Engineer: The target is a group-specific protein from Bacillaceae: MKFYIASSFQNVETVNALSSKLVENGFQQTYDWTQNEKSVGIEELKEIAIKEKEAVMECELFILLLPGGKGSHTELGIALGSGVKSIYIFAPHSENKKDSLATTFYHLPEVQIFCGSMGEFVDKILKILDNKKR

The starting design is a 78-residue minibinder: SARKEFYARMVEEYLREYERVEAEEPSEETEEEMEEYMNLAHPALTALAVVAGFDDIFEILQMETPSELRSMVARLMS

Folding the sequences together gives this model.
């Protein structure tokens, strides 16, 4: 299953931990933006944006790992508009924010919200894969 | 198209909430709430753009004001 993780640069460690767990379970990351250089020119930013757009459109599992920003929410919009099969908002440190996040995103009916540990989130994702086998 | 109209309505609803909060007394809390509404309006606008076949997502990423987002909605719905 192909996946894309959108987040902010402050979350690189958490993004890489999630990515590693998914890859260990046979998932394929469509683009690893955590390896991008932070200080680049406008033309390189446009090229990166094209690559990220294509990677989001190609994925079967889109994950927005909170906290995010303008760029990661733009990628959520790409996933929504292109009809990505599985769209998750993952909030690993925000058990109290689950109800708040639901209120914030209730206008996005395609979006599923998960608040909990990374292990619990990965287990949920793996159960979705098992259900597709049936 | 029903999908274009759905996303256009979502953009407008988030922008109305943004402007409602903007009219309140400025504070860290209202600024955070305004940012949250803009972060919801942007994905809705991007979804509309993708459905409408608009290629330049980078142009959308540069937009920061309700006026800019509404102008883009009008362009995409035409």
């Amino acid at each position: 299953m192909k996946f894309y993780i959108a987040s902010s640069f402050q979350n690189v460690e958490t993004v890489n931990a999630l990515s590693s767990k998914l890859v260990e379970n046979g998932f394929q990351q469509t683009y690893d933006w955590t390896q991008n250089e932070k200080s680049v020119g406008i033309e390189e930013l446009k090229e990166i944006a094209i690559k990220e757009k294509e990677a989001v459109m190609e994925c079967e599992l889109f994950i927005l790992l909170l906290p995010g920003g303008k760029g990661s929410h733009t990628e959520l919009g790409i996933a929504l508009g292109s009809g990505v099969k599985s769209i998750y908002i993952f909030a690993p440190h925000s058990e109290n924010k689950k109800d708040s996040l639901a209120t914030t995103f209730y206008h996005l009916p395609e979006v599923q919200i998960f608040c909990g540990s990374m292990g619990e989130f990965v287990d949920k994702i793996l159960k979705i894969l098992d259900n597709k086998k049936r | 198209s029903a999908r274009k109209e759905f996303y256009a309505r979502m953009v407008e609803e988030y922008l109305r909430e943004y402007e409602r909060v903007e009219a309140e007394e400025p504070s860290e809390e209202t600024e955070e709430e305004m940012e949250e509404y803009m972060n919801l309006a942007h994905p809705a606008l991007t979804a509309l753009a993708v459905v409408a076949g608009f290629d330049d997502i980078f142009e959308i990423l540069q937009m920061e004001t309700p006026s800019e987002l509404r102008s883009m909605v009008a362009r995409l719905m035409s």

Where do they meet?

Analyst: Mainly along the target's helical stretch from K70 to S82, which the binder's second helix covers with P43, T46, A47 and V50. The binder's first helix reaches target L108 and E110, and its third lies against target I42 to K53. All structures and binding effects here are computed, not measured.

Engineer: The starting design is our template, and each variant is compared with the best design so far. In F6W/V50Q, binder F6 grazes target H107, while V50 rests against I78, G81 and S82. What happens to binding?

Analyst: It is predicted to go down. W6 gains target L108 and P109, but Q50 lacks the S82 contact, and binder M63 loses its backbone hydrogen bond to target K70. A polar amide may suit this close-packed spot poorly, though either replacement could be responsible.

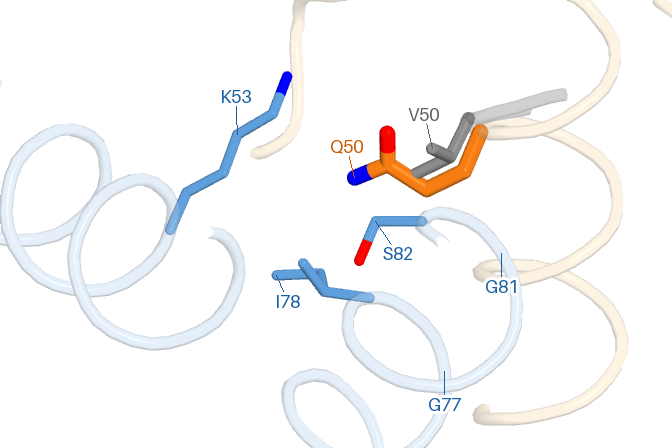
V50Q near target I78, G81 and S82, with the old side chain gray, the new one orange and target residues blue. In every panel, a dashed line is a polar contact in that particular model; only those that persist from model to model count as bonds in the text.

Engineer: Binder Y7 hydrogen-bonds to target E110, and N39 lies against H73. Does Y7Q/N39S compromise binding?

Analyst: Yes, severely, in the prediction. The binder has no reliable placement, so there are no new contacts to interpret. Both side chains shrink, possibly removing support, but their effects cannot be separated.

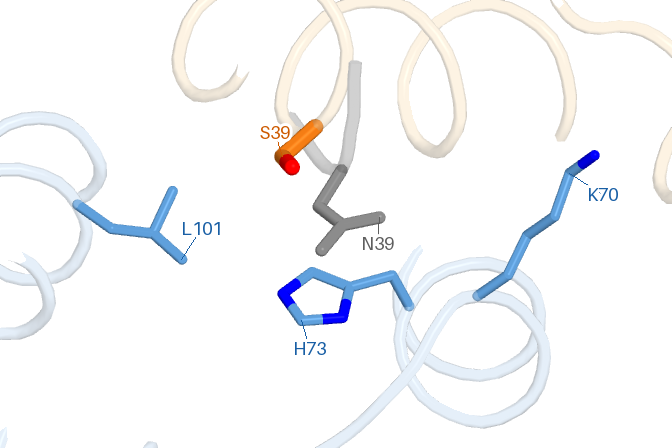
N39S with target K70, H73 and L101.

Engineer: Binder R3 hydrogen-bonds to the backbone of target L80 and G81. Is R3Q an improvement?

Analyst: No, it is predicted to be on par. Q3 makes no lasting contact. Elsewhere, binder F6 picks up target L108, and M10 and P43 pick up F105, while L40 leaves T104. The arginine's bonds seem dispensable or compensated, and the template keeps R3.

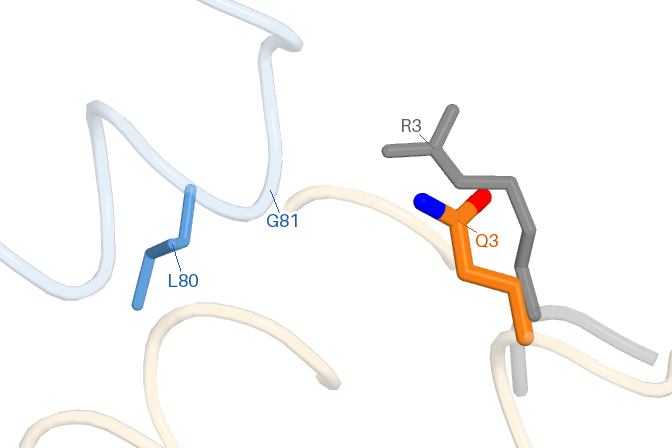
R3Q with target L80 and G81.

Engineer: Binder E13 only brushes target H107. Is E13D an upgrade or a downgrade?

Analyst: Neither; a predicted sideways move. Aspartate keeps the charge on a shorter arm and has no steady partner. There was probably little to lose.

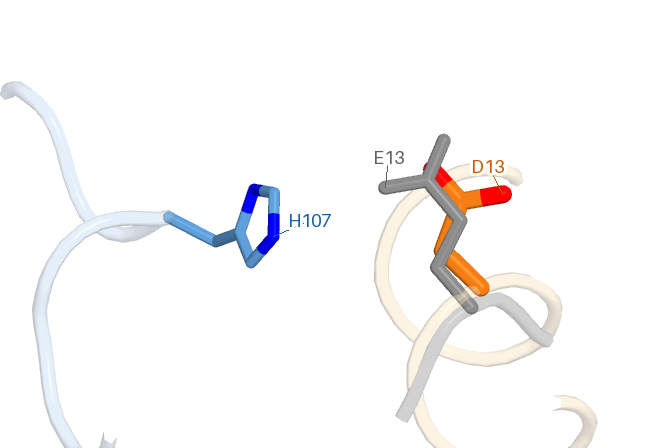
E13D with target H107.

Engineer: Binder T46 sits against target T74, G77 and I78. What does T46N do to binding?

Analyst: It likely lowers it. N46 keeps T74 and G77 but loses I78, and binder M10 shifts from target L108 to F105. Asparagine may place a polar amide where it is hard to satisfy with hydrogen bonds.

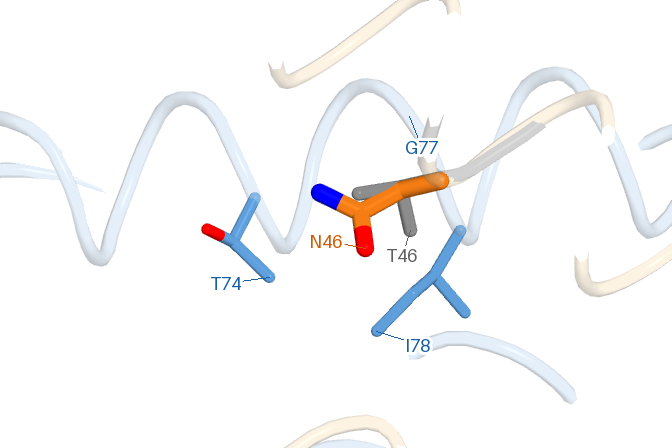
T46N with target T74, G77 and I78.

Engineer: Binder V51 covers target G81. Does V51F compromise binding?

Analyst: No, it is predicted to match the template. The ring hardly meets G81, so its bulk apparently adds nothing there. Binder R3 gains a salt bridge to target E110 and F6 reaches L108, while L40 loses T104. V51 stays.

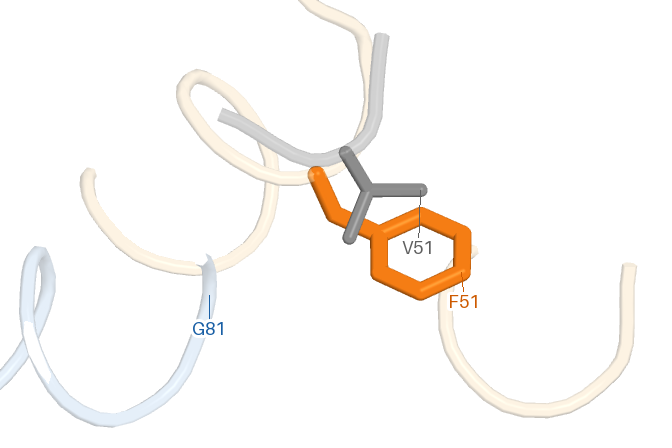
V51F with target G81.

Engineer: P26G/T46G changes a binder loop proline with no steady target contact, and the threonine lying on T74, G77 and I78. Is that an improvement?

Analyst: No, the prediction is about level. G26 stays out of contact, and G46 only skims those three residues. Binder F6, M10 and Y14 gain contacts at target F105 and L108, while V51 loses G81 and D55 its bond to K53. The gains may offset the losses. Removing this side chain seems easier to tolerate than an amide, although P26G clouds the comparison. Neither replacement is kept.

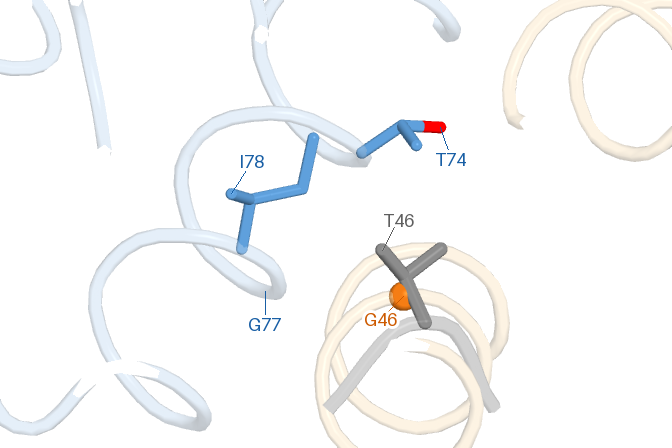
T46G with target T74, G77 and I78.

Engineer: Binder H42 leans on target K70. Is H42F an upgrade or a downgrade?

Analyst: A predicted upgrade, and it becomes the template. F42 still leans on K70. Binder R3 gains the E110 salt bridge, while M10 loses target L108 and L40 loses T104. Those shifts hardly explain the gain, but a nonpolar ring plausibly suits lysine's long hydrocarbon stem better than histidine does.

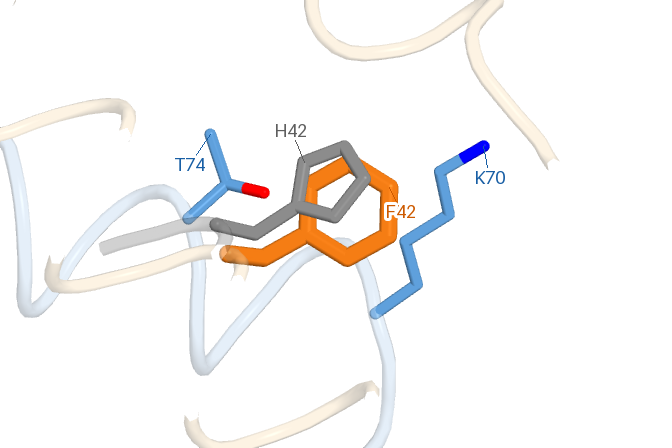
H42F with target K70 and T74.

Engineer: In E33R/M63L, binder E33 has no regular target partner, and M63 bonds to K70 through its backbone. What happens to binding?

Analyst: It likely goes up, and both replacements join the template. R33 also has no partner, L63 keeps the backbone bond, and binder Y14 gains a hydrogen bond to the backbone of target F105. The charge reversal or a better-seated loop could matter, but neither replacement can be credited alone.

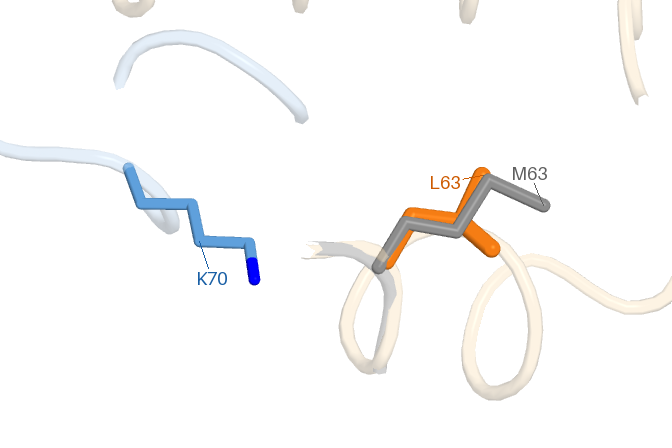
M63L with target K70.

Engineer: Binder Y7 now makes only glancing contact with target L80, G81 and L108. Does Y7F compromise binding?

Analyst: Yes, according to the prediction. F7 has no persistent target contact. Such light contacts explain little, but Y7Q also removed this tyrosine and fared badly, albeit with a second replacement. The hydroxyl, which bonded to target E110 in the starting design, may help position the first helix.

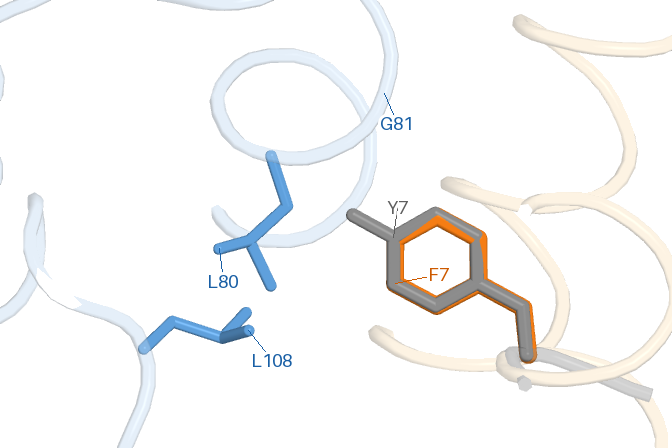
Y7F with target L80, G81 and L108.

Engineer: Binder E32 has no stable contact with the target, and V51 still covers G81. Is E32Q/V51Y an improvement?

Analyst: No, it is a predicted step backward. Q32 remains unengaged, and Y51 scarcely reaches G81. Binder Y14 trades its F105 contacts for a hydrogen bond to target T104, and F58 loses A49. Phenylalanine at 51 was tolerated in an earlier template, so bulk alone is an unconvincing cause. The hydroxyl or the lost charge at 32 could contribute.

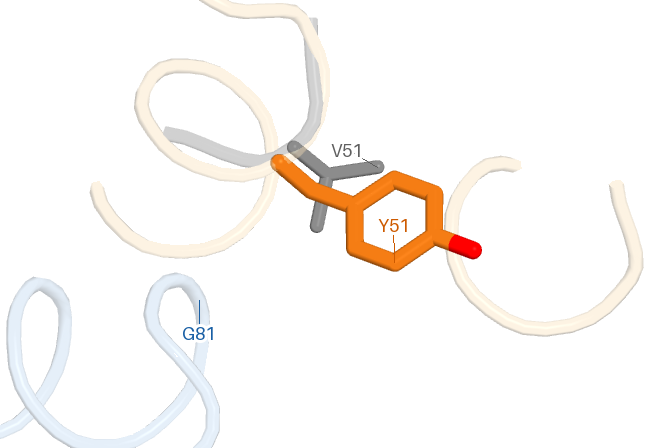
V51Y with target G81.

Engineer: Binder L61 and L63 both bond to target K70 through their backbones, and L61 also rests on T74. Is L61N/L63D an upgrade or a downgrade?

Analyst: A large predicted downgrade. Both backbone bonds survive and N61 adds a hydrogen bond to T74, but binder F58 loses target L45 and A49. The leucines probably supply nonpolar packing that holds this end of the binder in place, and a new hydrogen bond does not make up for it. Their individual shares are unknown.

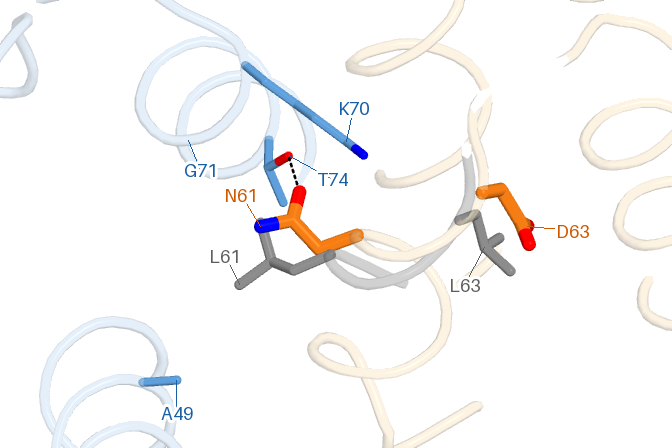
L61N/L63D with target A49, K70, G71 and T74.

Engineer: Binder P43, within the second helix, touches target H73 and L76. What happens to binding with P43A?

Analyst: It is expected to go up, so A43 enters the template. Alanine keeps both contacts and adds F105. Binder N39 gains target G69 and a hydrogen bond to the K70 backbone, and M10 gains T104, although F58 loses A49. Alanine restores the backbone NH that proline lacks, which may let the helix settle more favorably while keeping the side chain small.

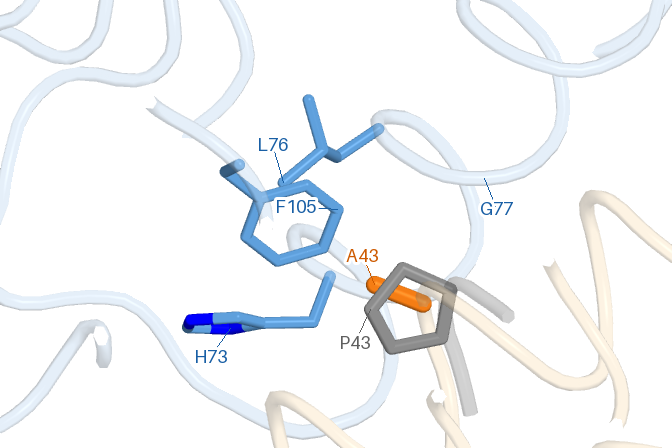
P43A with target H73, L76, G77 and F105.

Engineer: Binder E36 forms a salt bridge with target K97. Does E36Y compromise binding?

Analyst: No, the two are predicted to match. Y36 gives up the bridge, lies against D99 and hydrogen-bonds to the A102 backbone, while binder L40 loses target L101. This looks like an even exchange, and E36 stays.

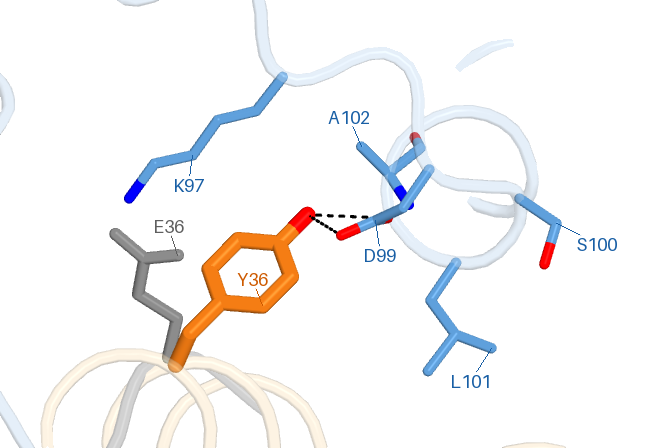
E36Y with target K97, D99, S100, L101 and A102.

Engineer: Binder I60 just grazes target K70. Is I60V an improvement?

Analyst: No, it is computed to be on par. V60 grazes K70 too, and binder M10 loses target T104. Trimming one carbon from a marginal contact probably matters little, and the template is unchanged.

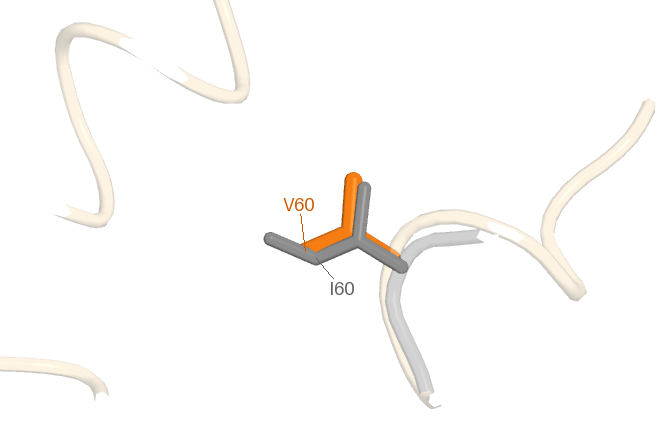
I60V, with no target residue close enough to be drawn.

Engineer: E36Q replaces the binder glutamate paired with target K97 with its neutral counterpart. Upgrade or downgrade?

Analyst: Neither, in the prediction. Q36 loses the salt bridge and only brushes S100. Together with E36Y, this suggests that the bridge contributes little, perhaps because water competes for both charges.

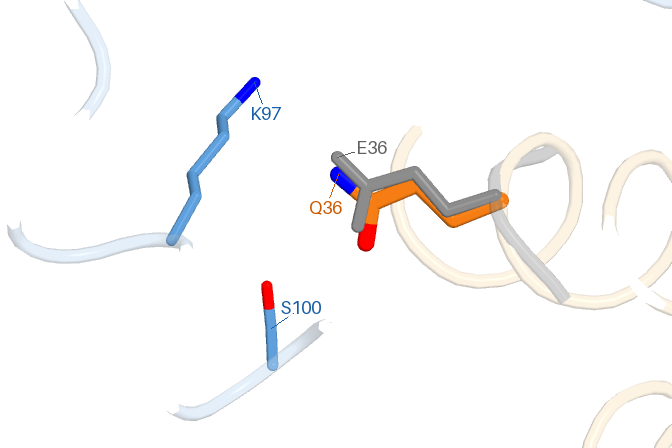
E36Q with target K97 and S100.

Engineer: Which design comes out best overall?

Analyst: The template carrying E33R/H42F/P43A/M63L, which is predicted to bind far better than the start, with a confidently modelled interface. Its sequence is: SARKEFYARMVEEYLREYERVEAEEPSEETEERMEEYMNLAFAALTALAVVAGFDDIFEILQLETPSELRSMVARLMS

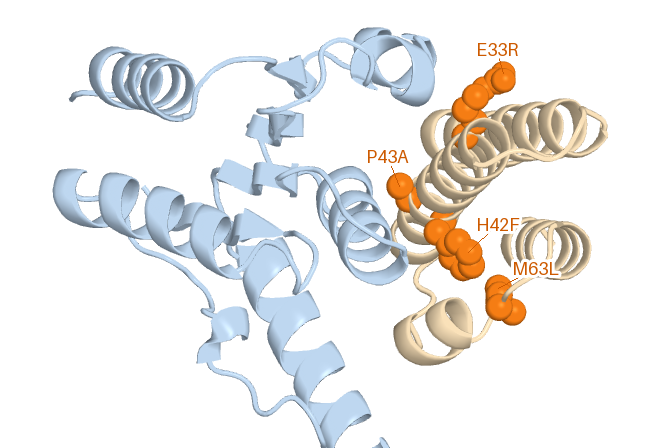
The final complex, with the target pale blue, the binder pale orange and side chains that differ from the start as orange spheres.

Engineer: What does this target want from a binder?

Analyst: The predictions favor a helix with compact side chains over target H73 to S82: alanine rather than proline at binder 43, supported by T46, A47, V50 and V51. Around target K70, they favor phenylalanine at 42 and nonpolar residues at 61 and 63, whose backbones supply hydrogen bonds. Tyrosine is preferred at 7.

On the flanks of the modelled interface, binder M10, Y14 and L40 cover target F105, I57 meets K53 and I78, and F58 meets I42 and K46, though none of these was varied. Binder positions 3, 13, 36 and 60 tolerate the replacements tried.

The predictions argue against asparagine at 46, removing the hydroxyl at 7, and making 61 and 63 polar together. Glutamine at 50, serine at 39 and tyrosine at 51 are also suspect, but each appears only alongside another replacement.